# Interface mutations in a minibinder against a Rhodobacter capsulatus protein

The target's only tryptophan lay at one end of the binding site, where neighboring aspartates bordered a largely hydrophobic helical surface. The target was the uncharacterized 20.5 kDa protein of the bchF-crtJ intergenic region of Rhodobacter capsulatus, and the starting design was a two-helix, 64-residue minibinder.

Target sequence: MDLLFDEFRAAHVPVEEMATHYIPEAARQIGAAWDSDRIGFAQVTIAISRLQELLHALQTLVTADSVGCANGATVLLIVPPGEQHTLGALIVAMELRRRGVSVRIVFAPGLSDLSRLMATTRFDAALITVGSMDRVEICAKLVKTLSSLTKGRMRVAIGGAIVSQRAEALARTGADLVTNDLSLVISEFSLV

Starting binder sequence: SLSFKEMGEKLEAFQKRLAVFISNMVSDITKAEKDGDKKLVKKLKKKYKKQFRELVKMFEEDFS

Modelled complex:
């Protein structure tokens, strides 16, 4: 497992902060270690390759054009409006993709964004990921919107840090599952 | 803050510059090492260390 990914998982770093602070800092540290000969040529190529992997993952997130493999279910991963902790969404998408699930990430979608997505892509499920407190009303609005657009056909799960503090309120949103256990989401929704 | 479209474009530009950088660096240094040219290896490493610092500086300026 990449050390940089482990650090980002633990920190729940926003996408903008990853691009403006953490990636440049990692690149500077690689350069400094190479300049001082703390790492050699082979080590620097490995470090840059890991930086490229992180950049690719981040770019996929910011473009919202992640189209997955045809062999598994297709999941819409929603980061609600106002959410600042986006690294968790990247980690969830990576874990789902590793298990053979196709993932499309969308940030702060409005009604027109969701309508367009539902019209152009068939999703087998949606997962709403929330890191901030007091997002229950936003989650409820998203669940209602998704139900309306899909005529209740799509299973919806809610996850993220909010679950530990607000599970009962989140259950009242009408979501099919409220959990941070990704294996449970996969099994209950038959995603693989 | 930057829009996701602007952020995506800047990240793509950096990724492309980094890909060209690593391709050229690996090609040049590996060839010089295979040829046994220790003086050229040292010169190329100094060259690419400088280029990497400049590449990172350009990326930082894109997001400043």
């Amino acid at each position: 497992m990449d050390l940089l990914f482990d650090e980002f998982r633990a920190a729940h770093v926003p996408v903008e902060e990853m691009a403006t602070h953490y990636i440049p800092e990692a690149a500077r540290q690689i350069g400094a270690a190479w300049d001082s000969d703390r790492i050699g040529f082979a080590q620097v190529t490995i470090a840059i390759s890991r930086l490229q992997e992180l950049l690719h993952a981040l770019q996929t997130l910011v473009t919202a054009d992640s189209v997955g493999c045809a062999n598994g279910a297709t999941v819409l991963l929603i980061v609600p409006p106002g959410e600042q902790h986006t690294l968790g969404a990247l980690i969830v998408a990576m874990e789902l993709r590793r298990r053979g699930v196709s993932v499309r990430i969308v940030f702060a979608p409005g009604l027109s964004d969701l309508s367009r997505l539902m019209a152009t892509t068939r999703f087998d499920a949606a997962l709403i990921t929330v890191g901030s407190m007091d997002r229950v009303e936003i989650c409820a609005k998203l669940v209602k919107t998704l139900s309306s657009l899909t005529k209740g056909r799509m299973r919806v799960a809610i996850g993220g840090a909010i679950v530990s503090q607000r599970a009962e309120a989140l259950a009242r949103t009408g979501a099919d599952l409220v959990t941070n256990d990704l294996s449970l989401v996969i099994s209950e929704f038959s995603l693989v | 803050s930057l829009s996701f479209k602007e952020m995506g474009e800047k990240l793509e530009a950096f990724q492309k510059r980094l890909a060209v950088f690593i391709s050229n660096m690996v090609s040049d240094i590996t060839k010089a090492e295979k040829d046994g040219d220790k003086k050229l290896v040292k010169k190329l490493k100094k060259k690419y260390k400088k280029q990497f610092r400049e590449l990172v500086k350009m990326f930082e300026e894109d997001f400043s």

Each step mutated the best design so far, called the template. All structures and outcomes were computational predictions, not measurements.

## Step 1: K49H

Carrying K49H, the modeled complex appeared less stable than the template. On binder helix 2, K49 had hydrogen-bonded to the backbone of target W34 and formed a salt bridge with D37. Histidine bonded instead to target D35 and the G31 backbone, which probably did not repay the lost charge pairing.

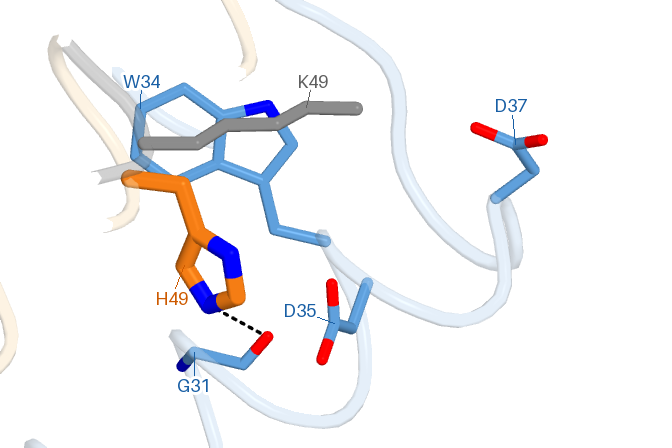
K49H, with the old side chain in gray, the new one in orange, and target G31, W34, D35 and D37 in blue. Throughout, dashed lines are the polar contacts of just the one model drawn; a bond that most other predictions lack is treated as absent in the text.

## Step 2: Y48V

With Y48V in place, predicted binding was weaker than for the template. Y48, on binder helix 2, had only grazed target W34, and the valine could not be placed reliably. The contacts therefore left the decline unexplained.

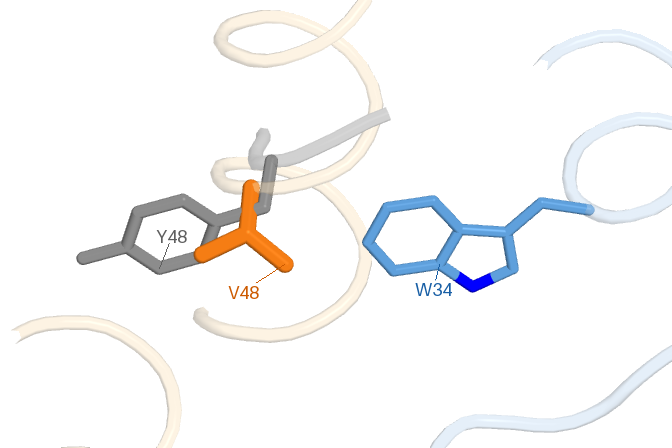
Y48V beside target W34.

## Step 3: I22F

The binder with I22F was a stronger predicted hit and became the template. On helix 1, phenylalanine kept the isoleucine's packing against target T45 and I48 and also reached Q52, while binder Y48 settled against target W34. The larger ring probably covered this surface more fully.

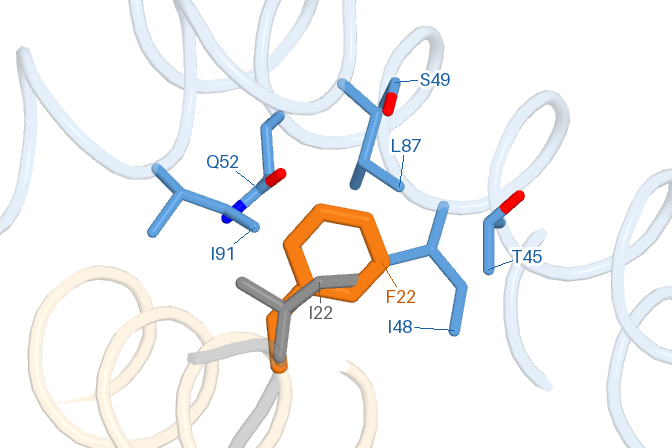
I22F near target T45, I48, S49 and Q52, with the old binder overlaid on the new pose.

## Step 4: F22T

When F22T was modeled, the complex was destabilized relative to the template. Threonine scarcely reached target T45, I48 and Q52, and binder Y48 lost its packing on target W34. New contacts elsewhere, including binder V26 against target F41, apparently could not replace the ring.

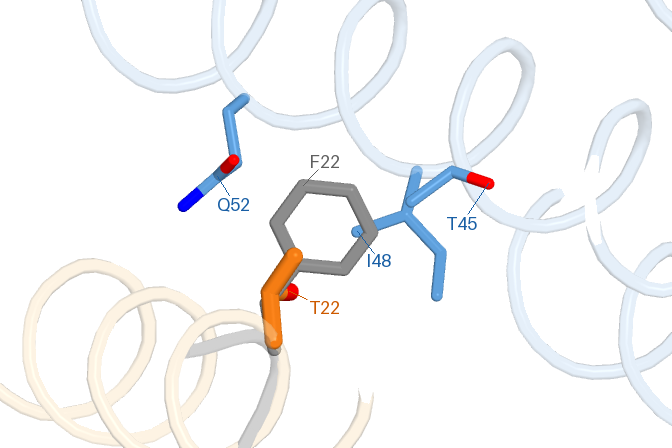
F22T near target T45, I48 and Q52, with the old binder overlaid on the new pose.

## Step 5: F22E

Against the target, F22E made for a worse predicted binder than the template. Glutamate stayed against target I48 and hydrogen-bonded to S49 and Q52, but gave up T45, while binder L11 lost target L58. The cost of partly burying a charge may have outweighed the new bonds.

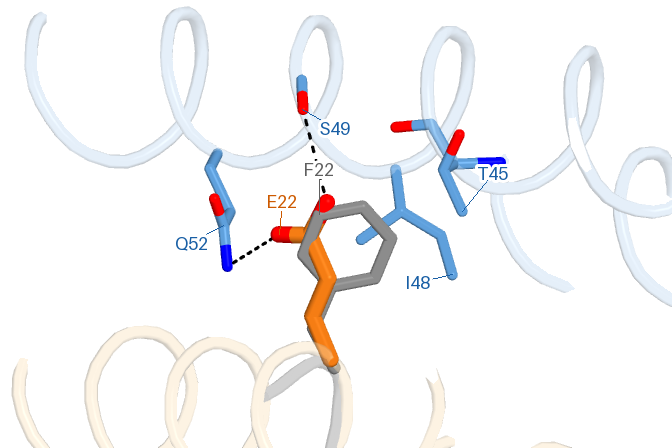
F22E near target T45, I48, S49 and Q52, with the old binder overlaid on the new pose.

## Step 6: F52W

F52W amounted to an upgrade in predicted binding and was carried forward. On binder helix 2, tryptophan retained the packing against target A27, I30 and I48, exchanged G31 for L51, and hydrogen-bonded to the A27 backbone. Indole plausibly suited this hydrophobic patch because it combines a broad face with a donor that phenylalanine lacks.

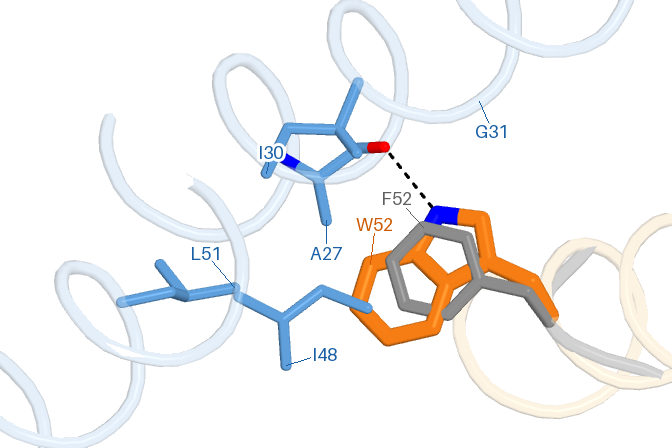
F52W among target A27, I30, G31, I48 and L51, with the old binder overlaid on the new pose.

## Step 7: F4L, Q15R and W52F

Carrying F4L, Q15R and W52F, the modeled complex appeared about as stable as the template, which was retained. Binder F52 lost target L51 and the A27 hydrogen bond. On helix 1, L4 kept target V62 but lost D65, and R15 gained packing on target H56 but lost the bond to Q59. Given step 6, the other mutations may have offset the removal of tryptophan.

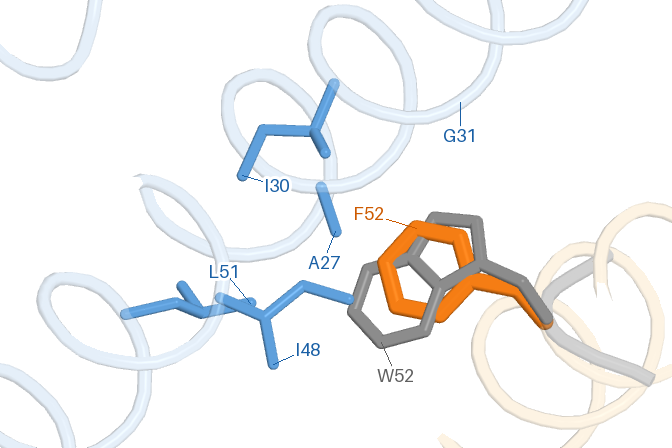
W52F among target A27, I30, G31, I48 and L51.

## Step 8: F4A, F22N and R53H

With F4A, F22N and R53H in place, predicted binding was about the same, and the template stood. Binder A4 touched target S66 instead of V62 and D65, and N22 kept only target I48. On helix 2, H53 replaced the salt bridge to target D35 with a hydrogen bond and packing on G31 and D35. New packing by binder L18 and F21 may have cushioned the loss of F22.

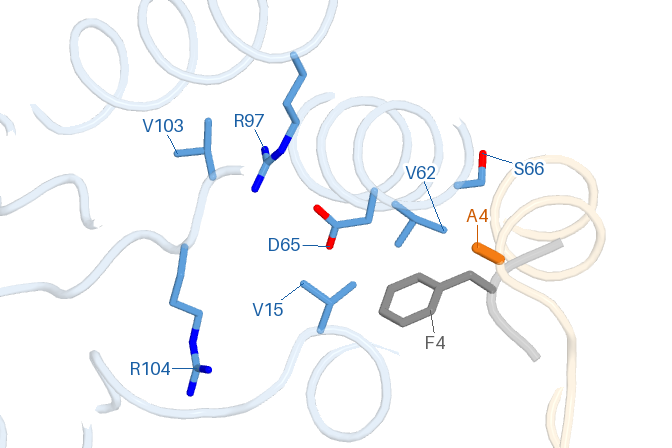
F4A near target V62, D65 and S66.

## Step 9: F4R, G8S and Q15R

The binder with F4R, G8S and Q15R was predicted to be comparable to the template and was not adopted. On helix 1, S8 hydrogen-bonded to target Q59 and T63, where glycine had made little contact, and R15 kept the bond to target H56. Binder R4 shifted to target V67, near the like charge of R97, so gains and penalties may have canceled.

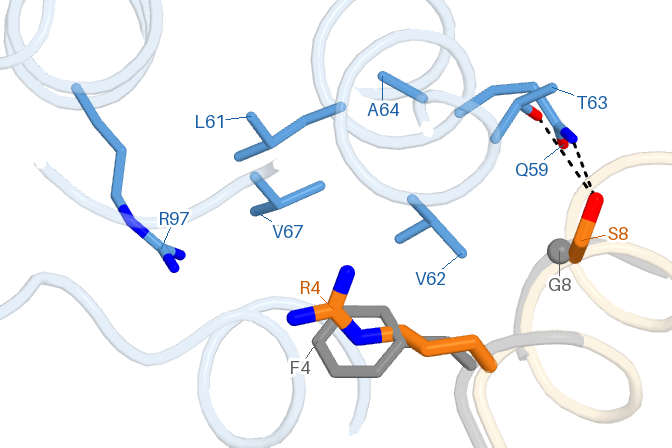
F4R and G8S near target Q59, V62, T63, V67 and R97.

## Step 10: F4V, Q15K and E60W

When F4V, Q15K and E60W were modeled, the complex was probably destabilized relative to the template. On helix 2, W60 gave up the salt bridge to target R28, bonded to the target A19 backbone, and took over I23 and P24 from binder F59. Binder V4 lost target D65, and K15 lost target L55 and Q59. No single mutation could be blamed.

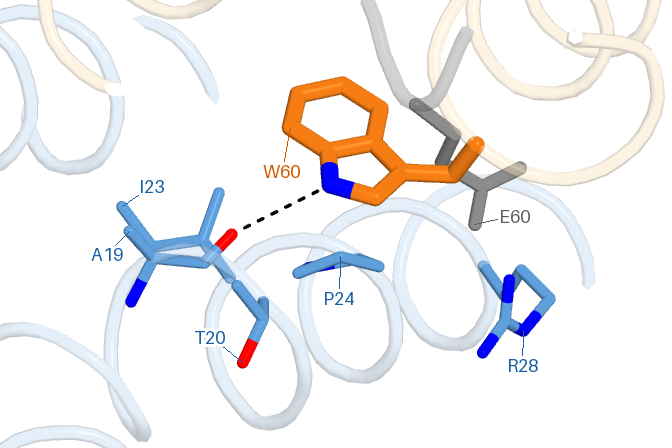
E60W near target A19, I23, P24 and R28.

## Step 11: S1Y

S1Y made for a worse predicted binder than the template. The binder's N-terminal serine had no stable partner, whereas tyrosine packed against target R104 and L117 and hydrogen-bonded to I105 and R116. These added contacts, all outside the main site, did not explain the decline.

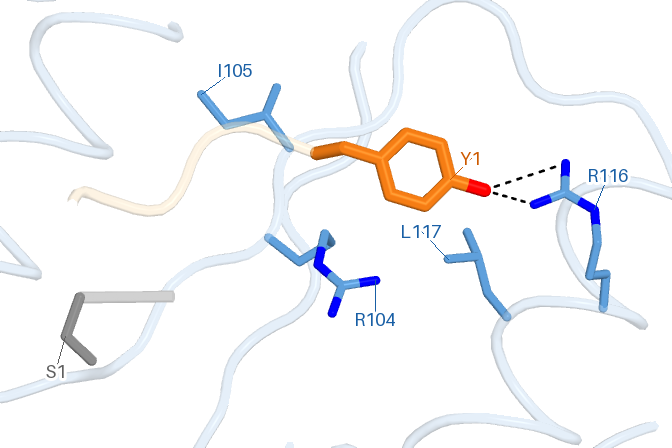
S1Y near target R104, I105, R116 and L117, with the old binder overlaid on the new pose.

## Step 12: F22T

F22T, now made alongside W52, was a downgrade in predicted binding. Packing against target T45 and I48 gave way to glancing contact with I48 and Q52. As in step 4, threonine seemed unable to cover the surface left by the ring.

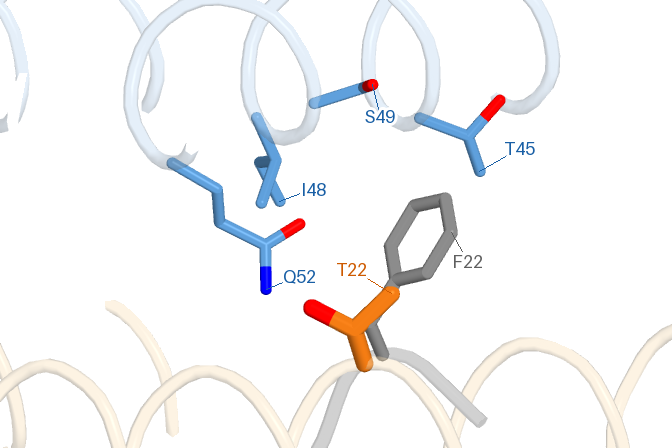
F22T near target T45, I48, S49 and Q52.

## Step 13: L11F

Carrying L11F, the modeled complex appeared less stable than the template. On binder helix 1, the ring kept target L58 and V62, lost Q59, and added V15, A19 and L55. Broader contact did not help, perhaps because the rigid ring crowded a space that leucine already fitted.

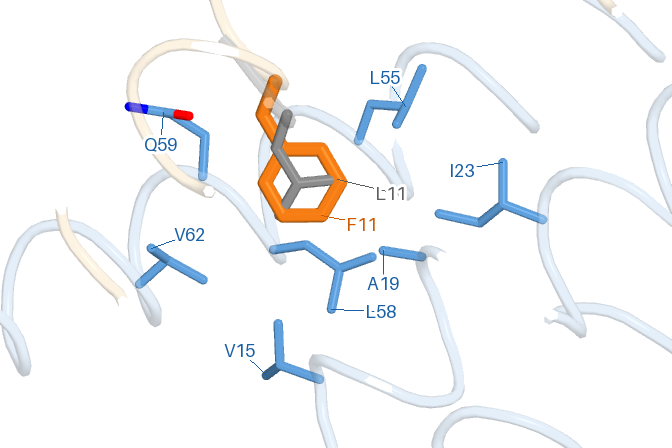
L11F among target V15, A19, L55, L58, Q59 and V62.

## Step 14: V26T, K49N and R53Y

With V26T, K49N and R53Y in place, predicted binding roughly matched the template, which was kept. Binder N49 and Y53 lost the salt bridges to target D37 and D35, but both bonded to the G31 backbone. On helix 1, T26 packed more closely against target F41, while binder K45 took over the bond to the target W34 backbone. These replacements may have balanced the lost charge pairs.

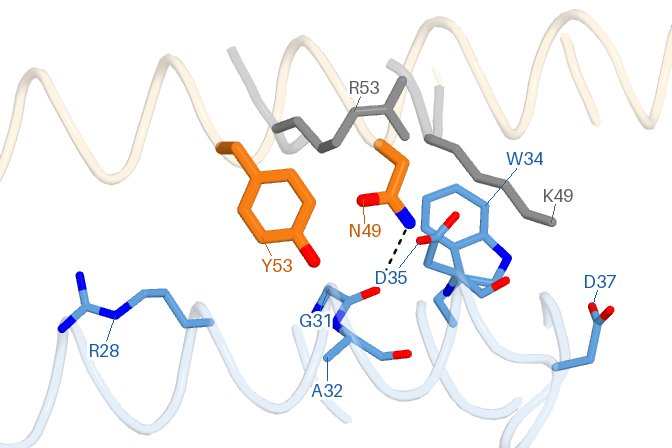
K49N and R53Y near target G31, A32, W34, D35 and D37.

## Step 15: F4T, Y48I and W52F

The binder with F4T, Y48I and W52F was a far weaker predicted hit than the template. Binder F52 again lost target L51 and the A27 hydrogen bond, T4 exchanged target D65 for F107, and binder I48 still touched target W34. Because W52F had been tolerated in step 7, its companions probably mattered, although the contacts did not explain so large a drop.

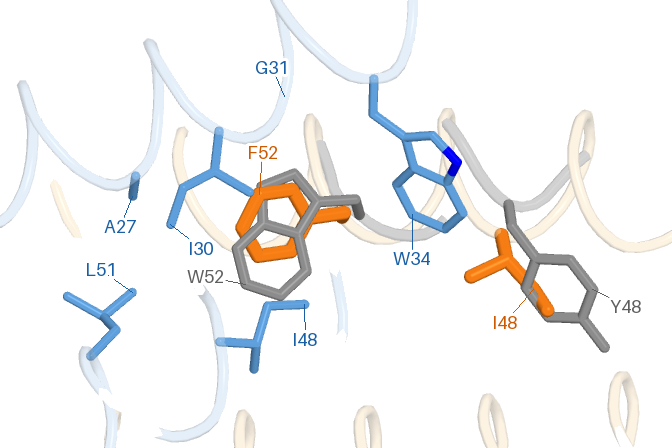
W52F and Y48I near target A27, I30, W34, I48 and L51.

## Step 16: M7I, F22G and E33K

When M7I, F22G and E33K were modeled, the complex was destabilized relative to the template. On binder helix 1, I7 kept target E16 but lost V62, G22 had no lasting contact, and K33 skimmed target F41 as glutamate had. Glycine removes packing and tends to weaken helices, making it a plausible contributor, but its effect was not isolated.

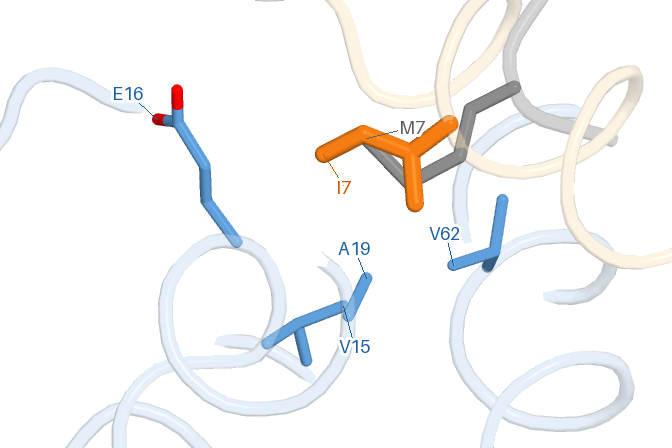
M7I near target V15, E16, A19 and V62.

## Step 17: F4K, A19S and F59Y

Together, F4K, A19S and F59Y made for a better predicted binder, which became the template. On helix 2, Y59 kept target I23 and P24 and added packing and a backbone hydrogen bond at target A19. Binder K4 loosened contact with target V62 and D65, and S19, like the alanine before it, only brushed target Q52. The tyrosine hydroxyl offered a plausible explanation, but no mutation here was tested alone.

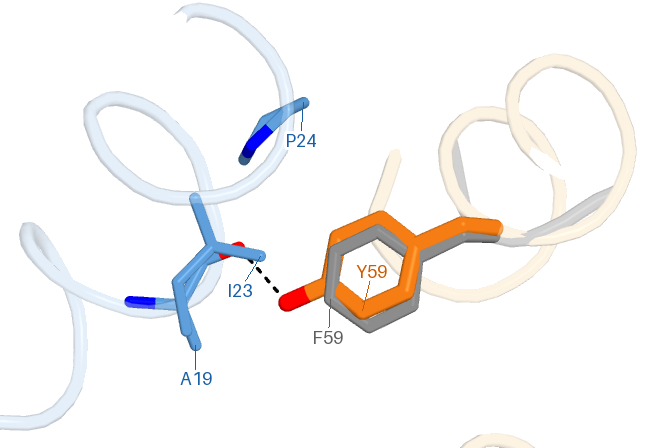
F59Y beside target A19, I23 and P24.

## The design with F4K, A19S, I22F, F52W and F59Y

The best design combined steps 3, 6 and 17. It was predicted to bind far better than the starting design, and its interface was modeled with confidence.

Final binder sequence: SLSKKEMGEKLEAFQKRLSVFFSNMVSDITKAEKDGDKKLVKKLKKKYKKQWRELVKMYEEDFS

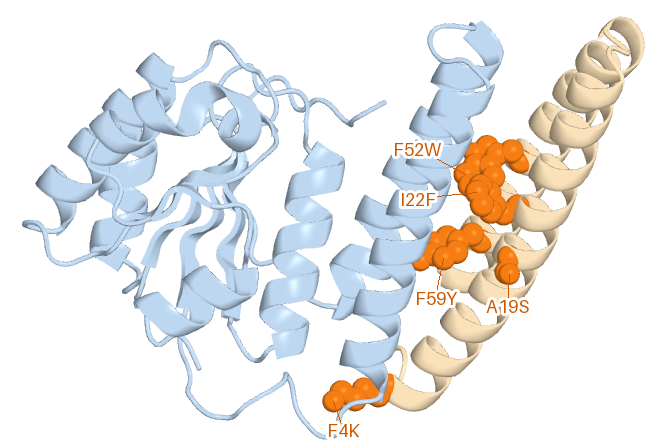
The final complex, with the target in pale blue, the binder in pale orange, and side chains that differ from the start as orange spheres.

## What the predictions favored

The predictions favored an aromatic center on the binder: phenylalanine at 22 against target T45 and I48, and tryptophan at 52 reaching target L51 and the A27 backbone. Single mutations supported both, whereas tyrosine at 59, bonded to the target A19 backbone, was supported only in combination. Binder M7, L11, F14, L18, M25, I29, V56 and F63 supplied the surrounding hydrophobic packing, although most were never varied.

Around target W34, the binder fared better with tyrosine than valine at 48, and with lysine than histidine at 49. Binder K49, R53 and E60 paired with target D37, D35 and R28, and Q15 hydrogen-bonded to target H56. Neutral hydrogen-bonding residues at 49 and 53 were tolerated in combination, and position 4 accepted varied side chains.

The predictions argued against threonine or glutamate at binder position 22, phenylalanine at 11 and tyrosine at 1. Less certainly, they disfavored glycine at 22, isoleucine at 48 and tryptophan at 60, each seen only with other mutations.